Nanobody swaps against a KfrA DNA-binding domain protein

The target is the KfrA N-terminal DNA-binding domain-containing protein from Hymenobacter.

Target sequence, possibly a single domain: MEQNTNEPTEFQQILQRLGTGNTVVRDTIALLAERGLKVSRSAMYQALDGRSNRRELIEAFLETAEAEFERRRQVRERAARLINNA

Starting nanobody, numbered sequentially along the chain: EVQLQASGGGLVQAGGSLRLSCAASGSNFSTFRMAWYRQSPGKERELVAKSFLGVPTYADSVKGRFTISNDAAKNTVDLQMNSLKPEDTAVYYCNARALVDTGDEYVVYNVWGQGTQVTVSS

The predicted pose of the binder on its target:
């Protein structure tokens, strides 16, 4: 297969912004399991890389990523309050 | 193997409070859902409260009175039960769902603890 210069998908960009050590893929698999869908790690990355078109995987990933960004926001706000009250 | 140990039940008068605690133990696991269920005599086991990835959900009958909280560092989940009613009398069970990382895949475990009796007297 011809090797193309590919830009990262929007989902790969989200992973980059989350950084190394994030648990979002693991947590997405947990969310899907809670909803009754068993999904392998490999299947998740195929969807995030644009190599498969599985809407439910992408929706779960976005939901999980949004929750993690919100958690980070709350941590930043708590830290700001502690600094301001010192 | 993940195991759960529940504690904190007992006898209390209506309007009182109790705190249930559940601790998960094992190796190489992370819980993604911890929950409390209860079962009264002659009735089916029902969900009371759950914490899924840190987000709490409550049965309508306990909203505003019960608070679920988890401590990921200690692998514990607690249920603070306030304004107890005789209708809350039941055996309470903790439940956990966990992912175990085998290196190749995540394996899902679904684990139940031993029940603890809560009795609320009039």
């Amino acid at each position: 297969m011809e090797q193309n210069t590919n830009e990262p998908t929007e989902f790969q960009q989200i992973l980059q912004r989350l950084g190394t050590g994030n648990t979002v893929v693991r947590d997405t698999i947990a969310l899907l399991a809670e909803r009754g869908l068993k999904v392998s790690r490999s299947a998740m990355y195929q969807a995030l890389d644009g190599r498969s078109n599985r809407r439910e995987l992408i929706e779960a990933f976005l939901e999980t990523a949004e929750a993690e960004f919100e958690r980070r926001r709350q941590v930043r706000e708590r830290a700001a309050r502690l600094i301001n009250n010192a | 193997e993940v195991q759960l140990q529940a504690s904190g039940g007992g006898l209390v008068q209506a309007g009182g409070s109790l705190r249930l605690s559940c601790a998960a133990s094992g190796s190489n696991f992370s819980t993604f859902r911890m929950a409390w269920y209860r079962q009264s005599p002659g009735k089916e086991r029902e969900l009371v409260a759950k914490s899924f990835l840190g987000v709490p959900t409550y049965a309508d009958s306990v909203k505003g009175r019960f608070t679920i909280s988890n401590d990921a560092a200690k692998n514990t989940v607690d249920l603070q039960m306030n304004s107890l009613k005789p209708e809350d009398t039941a055996v309470y069970y903790c439940n956990a769902r966990a992912l175990v990382d085998t290196g190749d895949e995540y394996v899902v475990y679904n684990v139940w603890g031993q029940g603890t009796q809560v009795t609320v007297s009039s």

Nothing here is measured, and every structure and outcome is a prediction.

Step 1. The binder is altered by L99Y in CDR3, and its predicted grip on the target loosens. A branched aliphatic side chain gives way to a larger aromatic one. Neither the starting sequence nor the variant settles into a reliable pose, so contacts cannot explain the loss. The start remains the parent sequence.

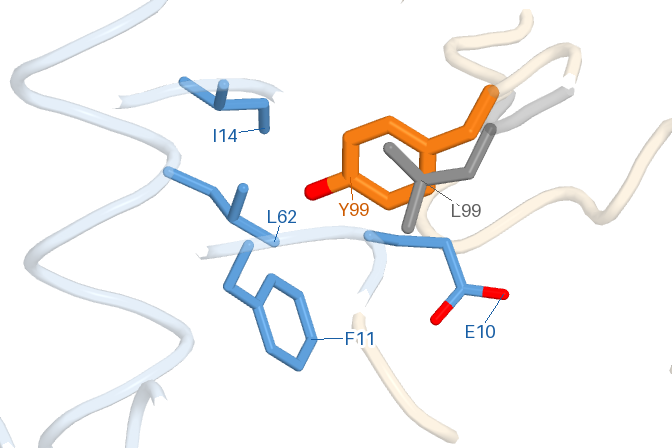
L99Y near target E10, F11, I14 and L62, with the old binder laid onto the new pose, the old side chain gray, the new one orange and target residues blue. Here and below, any dashes link polar atoms that lie close in one sampled model; a bond that most other predictions lack is treated as absent in the text.

Step 2. For the binder in complex with the target, E105L is a predicted affinity-reducing change. The swap replaces a negative charge in CDR3 with a hydrophobic group. The binder's placement stays uncertain, so no lost partner can be named, and the swap is dropped.

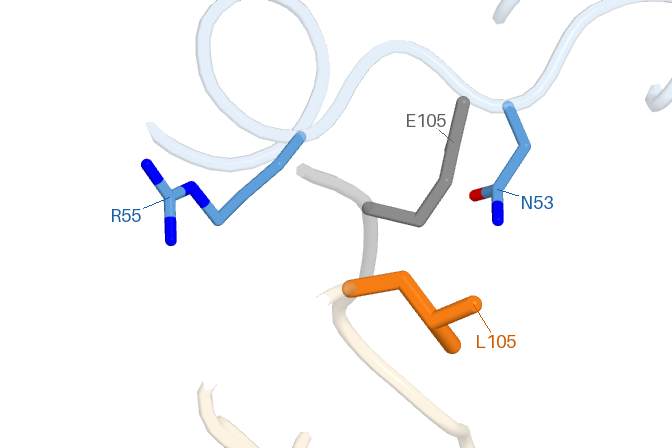
E105L near target N53 and R55, with the old binder laid onto the new pose.

Step 3. Predicted affinity after F32I+G103A: reduced. CDR1 loses an aromatic ring and CDR3 loses a flexible glycine. Either could matter, but there is no dependable complex to inspect. Neither swap is kept.

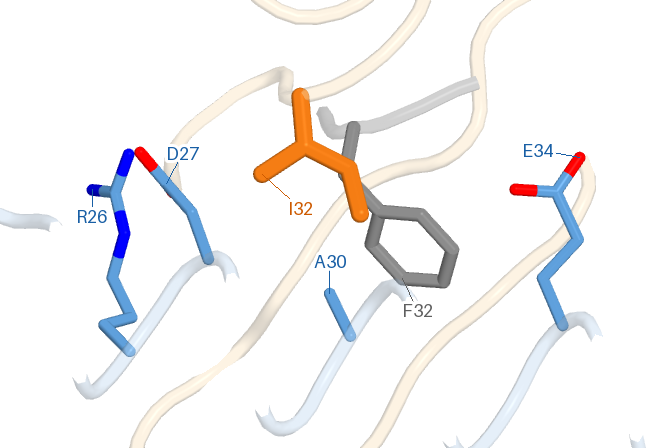
F32I with target R26, D27, A30 and E34.

Step 4. The binder takes E105Q+Y106W, and its modelled hold weakens. These neighbouring CDR3 swaps neutralize an acid and enlarge an aromatic side chain. The binding geometry is still unresolved, leaving the cause open, and the parent sequence stands.

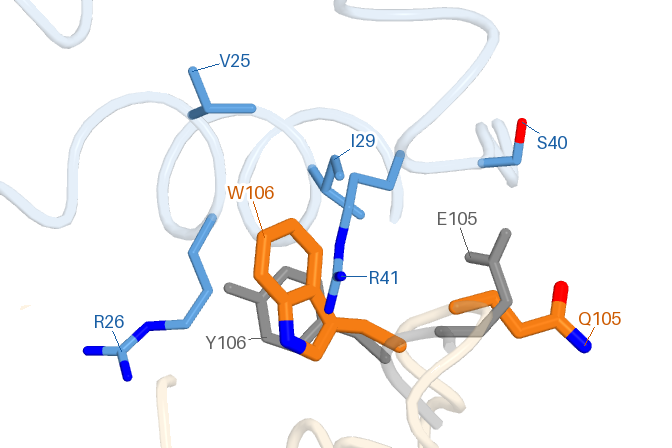
E105Q+Y106W with target V25, R26, I29, S40 and R41.

Step 5. Y106E is computed to be an affinity-reducing swap. Because it comes alone, it suggests that binder position 106 is better served by a ring than by a carboxylate, though no trustworthy pose shows why. The tyrosine stays.

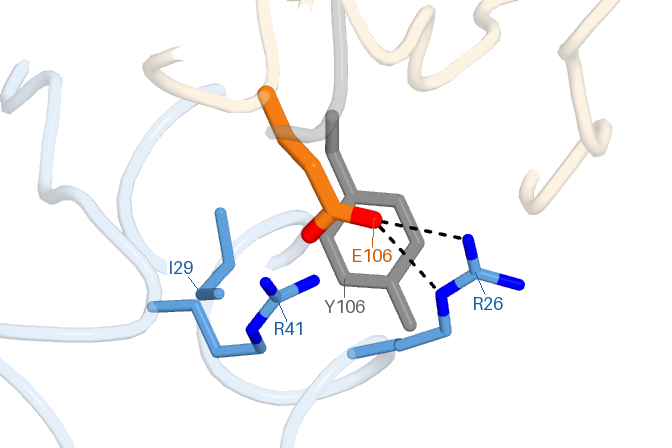
Y106E with target R26, I29 and R41.

Step 6. Expected affinity after V107I+V108F: improved. The binder now adopts a credible pose. In CDR3, F108 rests against target I29 and A33 on a helix and K38 in the following loop, while I107 makes no consistent contact with the target. Phenylalanine reaches farther than valine and suits a patch formed by two nonpolar residues and the hydrocarbon stem of a lysine. This points toward F108, although an indirect effect of I107 cannot be separated out. Both swaps enter the parent sequence.

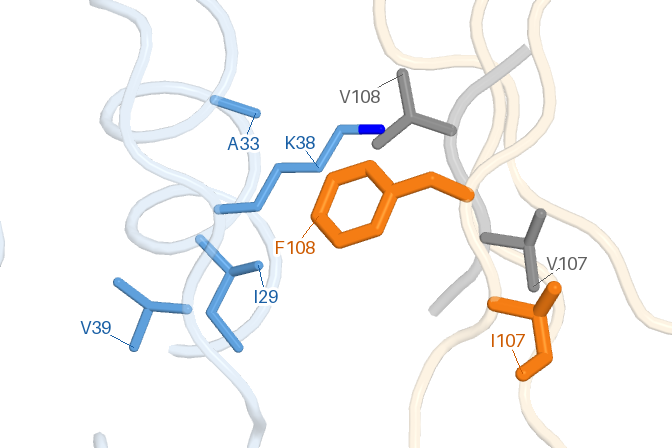
V107I+V108F with target I29, A33, K38 and V39.

Step 7. The binder is altered by F52L+E105P, and its predicted grip loosens sharply. In the parent sequence, F52 in CDR2 lies against target A30, L31 and E34, while binder E105 meets target S40 and hydrogen-bonds to the backbone of R41. The variant has no reliable pose. Leucine may cover the helix less well, and proline both removes the hydrogen-bonding group and constrains the loop. The pair is discarded.

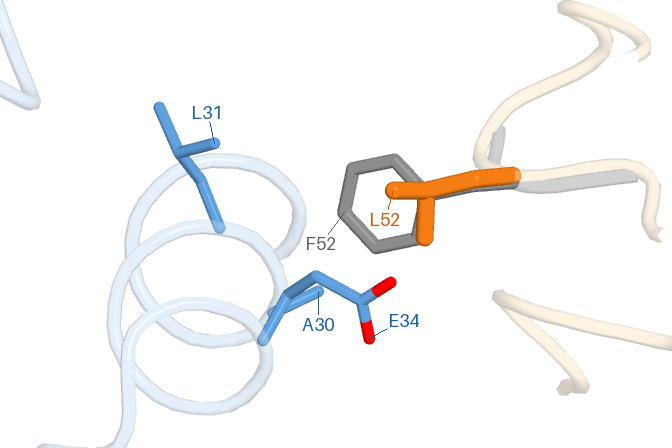
F52L with target A30, L31 and E34, the variant laid onto the parent's pose.

Step 8. In the modelled complex, L53N+E105R is a strongly affinity-reducing change. Binder L53 in CDR2 leans on target D27 beforehand, and binder E105 engages target S40 and R41. Afterwards the placement is uncertain. An arginine beside target R41 would plausibly be repelled, but the more polar residue at 53 may contribute too. Neither is retained.

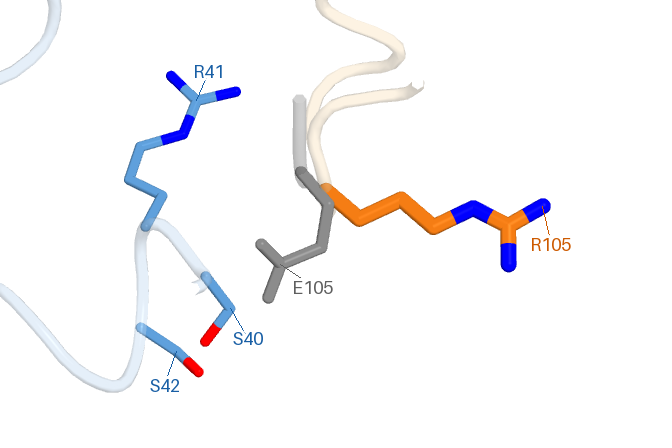
E105R with target S40, R41 and S42, the variant laid onto the parent's pose.

Step 9. Predicted affinity after D101N: greatly reduced. Binder D101 in CDR3 forms a salt bridge with target R41, and with asparagine there the binder no longer docks convincingly. The two side chains are nearly the same size, so this single swap suggests that the negative charge itself matters. D101 stays.

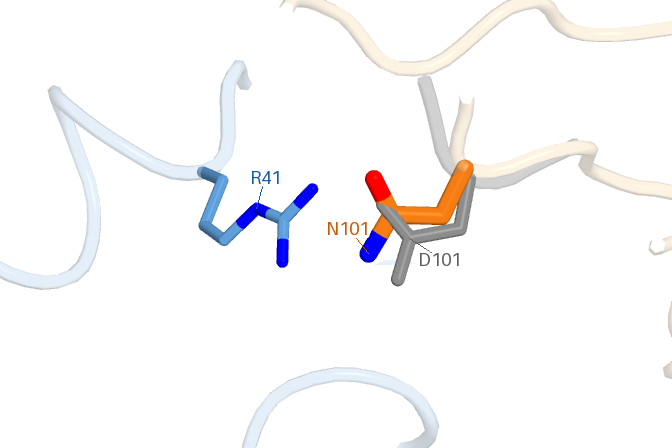
D101N with target R41, the variant laid onto the parent's pose.

Step 10. The binder receives E105M+Y106N, and its computed hold becomes much weaker. The parent's Y106 lies across target R26, I29 and R41, where a broad ring suits the isoleucine and the long arginine side chains. Asparagine offers far less surface, and methionine cannot reproduce the hydrogen bond from binder E105 to the target backbone. Either loss could explain why the variant lacks a settled pose. The parent sequence is unchanged.

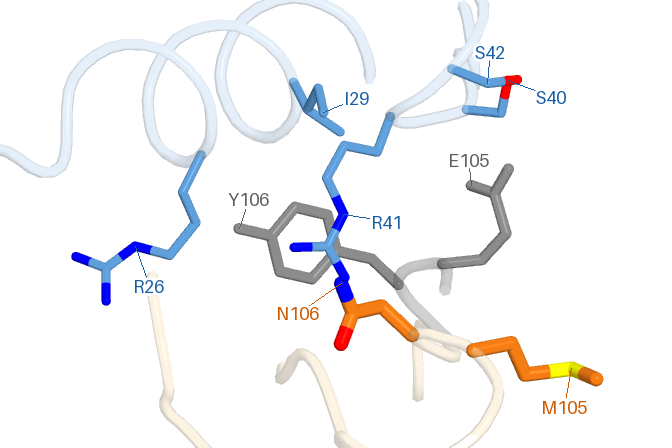
E105M+Y106N with target R26, I29, S40, R41 and S42, the variant laid onto the parent's pose.

Step 11. S30V+G103Y is predicted to be a strongly affinity-reducing pair. Binder S30 in CDR1 touches and hydrogen-bonds to target R26, while binder G103 only grazes target R41. The variant cannot be placed with confidence. Valine lacks the hydroxyl, and tyrosine may distort CDR3 where glycine allows it to bend, but the two effects are not separated. Both swaps are dropped.

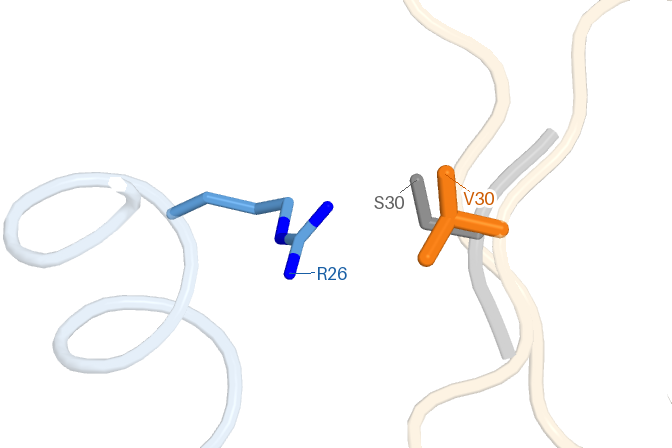
S30V with target R26.

Step 12. Modelled affinity after F52Y+D104Y: much reduced. Binder F52 covers target A30, L31 and E34 before the swap, binder D104 just brushes target R41, and no dependable pose remains afterwards. The added hydroxyl at 52 may fit poorly against the helix. Replacing D104 also adds bulk and removes a negative charge near an arginine. The pair is set aside.

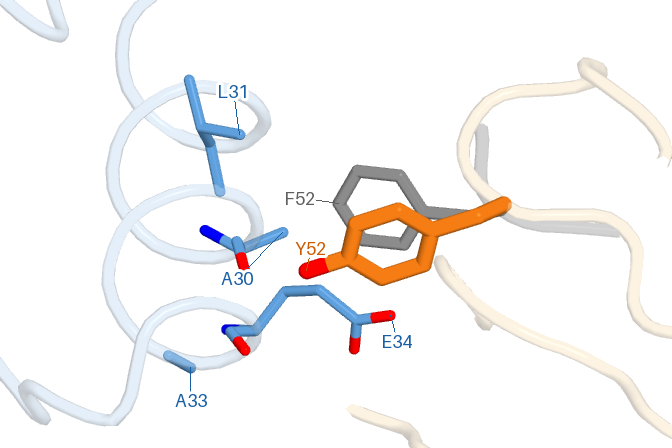
F52Y with target A30, L31, A33 and E34, the variant laid onto the parent's pose.

Step 13. The binder is altered by S30W, and its predicted grip tightens. Serine reaches only target R26, whereas tryptophan gives up that hydrogen bond and spreads over target R26, D27 and A30. Nearby, binder F32 gains contact with target A33, and binder L53 eases away from target D27. Broader coverage of the helix appears to outweigh what is lost. W30 joins the parent sequence.

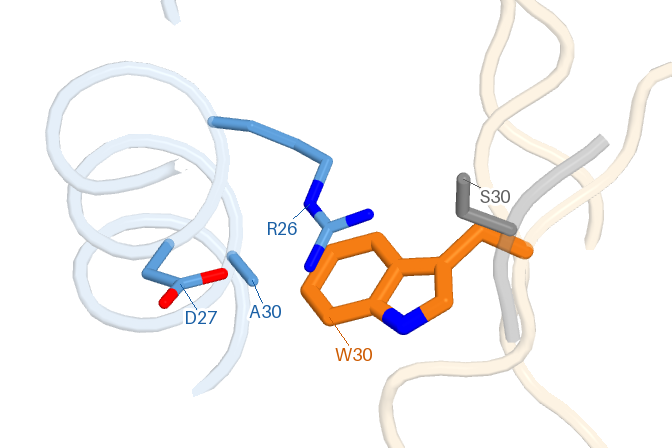
S30W with target R26, D27 and A30.

Step 14. For the computed complex, L99Q+D101N is a strongly affinity-reducing change. The parent's L99 makes only glancing contact with target R26 and I29, while its D101 pairs with target R41. The variant's position is unresolved. Losing the salt bridge is a likely cause, since D101N alone is very costly in step 9, and the part played by L99Q is unknown. Neither swap is kept.

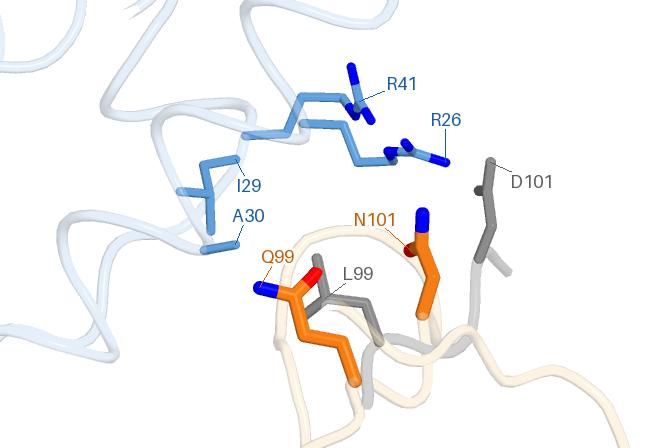
L99Q+D101N with target R26, I29, A30 and R41.

Step 15. Expected affinity after E105L+F108Q: sharply reduced. In the current parent sequence, E105 hydrogen-bonds to the backbone of target R41 and S42, and F108 sits on target I29, A33 and K38. The variant finds no convincing pose. The swaps put a nonpolar group at a hydrogen-bonding site and a polar amide on a largely hydrophobic patch, so both are plausible mismatches. The parent sequence stands.

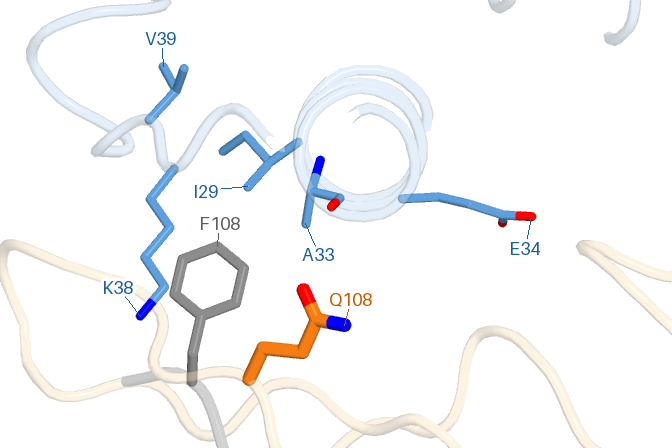
F108Q with target I29, A33, E34, K38 and V39.

Step 16. The binder takes F52Y+Y106N, and its modelled hold weakens greatly. The swaps alter the ring facing target A30, L31 and E34 and remove the one facing target R26, I29 and R41, leaving no well-defined complex. Each has already appeared in an unfavorable pair, but neither is tested alone, so their individual costs are unknown. Both are discarded.

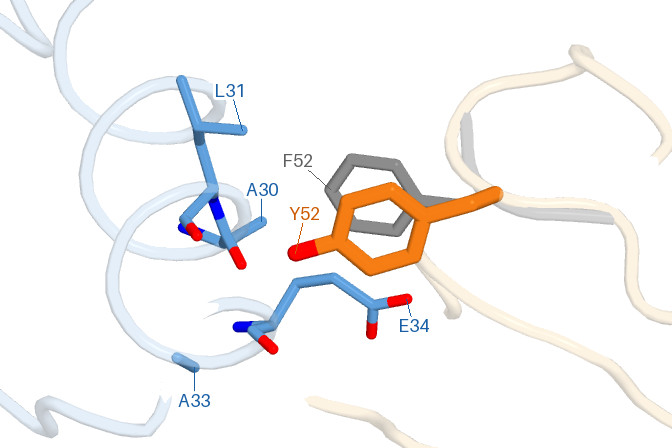
F52Y with target A30, L31, A33 and E34, the variant laid onto the parent's pose.

Step 17. F32Y+Y109E is a predicted affinity-enhancing change. Binder Y32 rests on target A30 and A33 just as F32 does, and position 109 in CDR3 has no lasting target contact with either side chain. The contacts therefore do not explain the gain, and neither swap can be credited alone. Both pass into the parent sequence.

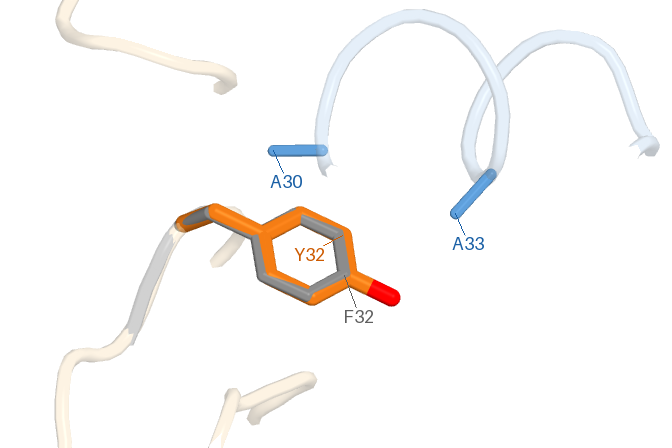
F32Y with target A30 and A33.

Step 18. Computed affinity after Y32F+F108L: greatly reduced. Binder position 32 keeps its contacts with target A30 and A33. Binder L108 still meets target A33 and K38 but loses the contact that phenylalanine makes with I29. A new hydrogen bond from binder R97 to the backbone of target A33 evidently does not compensate. Poorer coverage of I29 is a reasonable explanation, though reversing the swap at 32 may also cost something. Y32 and F108 stay.

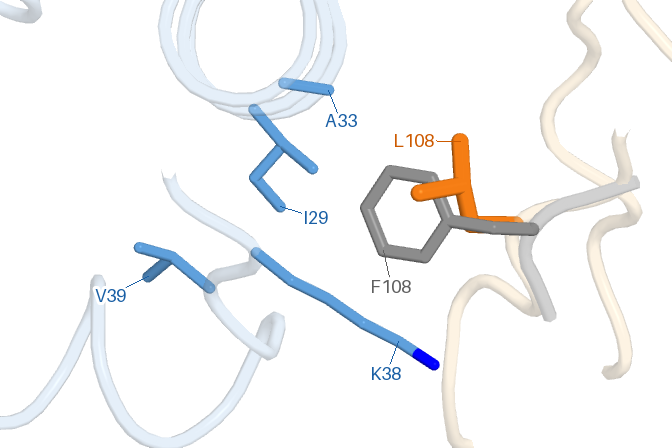
F108L with target I29, A33, K38 and V39.

Step 19. The binder is altered by W30Y+L53I, and its predicted grip stays about as it was. Binder Y30 retains target R26 but gives up tryptophan's contacts with D27 and A30. Binder I53 sits against target D27, where leucine only skims D27 and A30. One change may offset the other, and the parent sequence is retained.

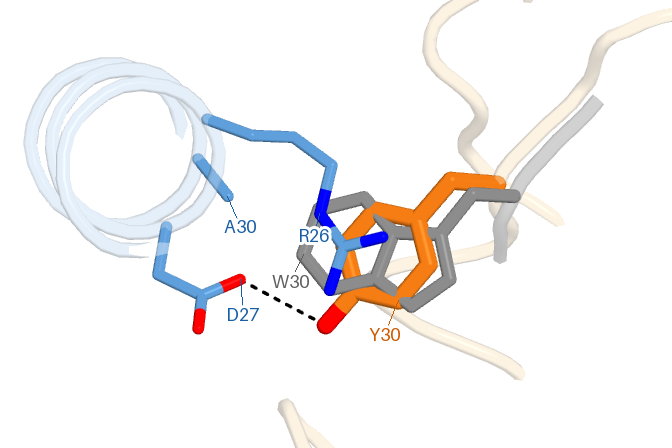
W30Y with target R26, D27 and A30.

The best design overall comes from step 17 and carries S30W+F32Y+V107I+V108F+Y109E. Its predicted binding is far better than that of the start, and its interface is modelled with moderate confidence.

Final sequence: EVQLQASGGGLVQAGGSLRLSCAASGSNFWTYRMAWYRQSPGKERELVAKSFLGVPTYADSVKGRFTISNDAAKNTVDLQMNSLKPEDTAVYYCNARALVDTGDEYIFENVWGQGTQVTVSS

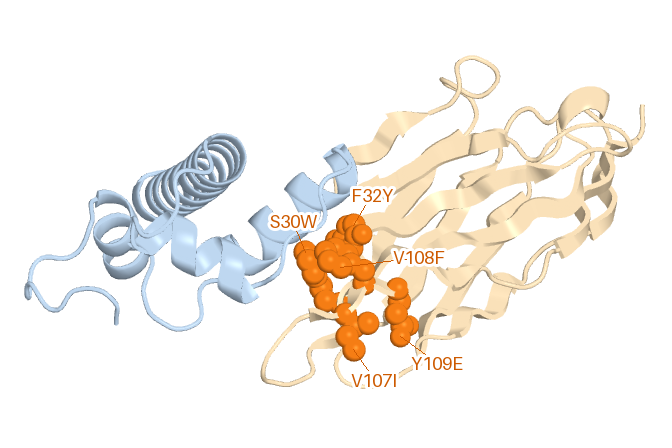
The whole final complex, with the target pale blue, the binder pale orange and side chains that differ from the start as orange spheres.

The predictions favor a binder that covers the target helix from R26 to E34 with aromatic side chains. Binder W30 spans target R26, D27 and A30 and is the one gain traced to a single swap. Binder F108 covers target I29, A33 and K38, binder F52 covers target A30, L31 and E34, and binder Y106 lies across target R26, I29 and R41. Binder Y32 on the two target alanines and binder L99 on target I29 complete this surface.

They also favor complementary charges around those rings. Binder R33, K50 and R97 form salt bridges with target E34, although no step tests them. Across the site, binder D101 supplies a negative charge for target R41, and binder E105 hydrogen-bonds to the backbone of target R41 and S42 and to the S42 side chain.

The clearest change to avoid, by these predictions, is neutralizing binder D101. Evidence drawn mostly from paired swaps also argues against replacing E105, putting smaller or polar nonaromatic residues at 106 or 108, exchanging F52 for leucine or tyrosine, and adding tyrosine at 103 or 104. The favored binder keeps broad rings on the helix, basic side chains around target E34 and acidic ones beside target R41.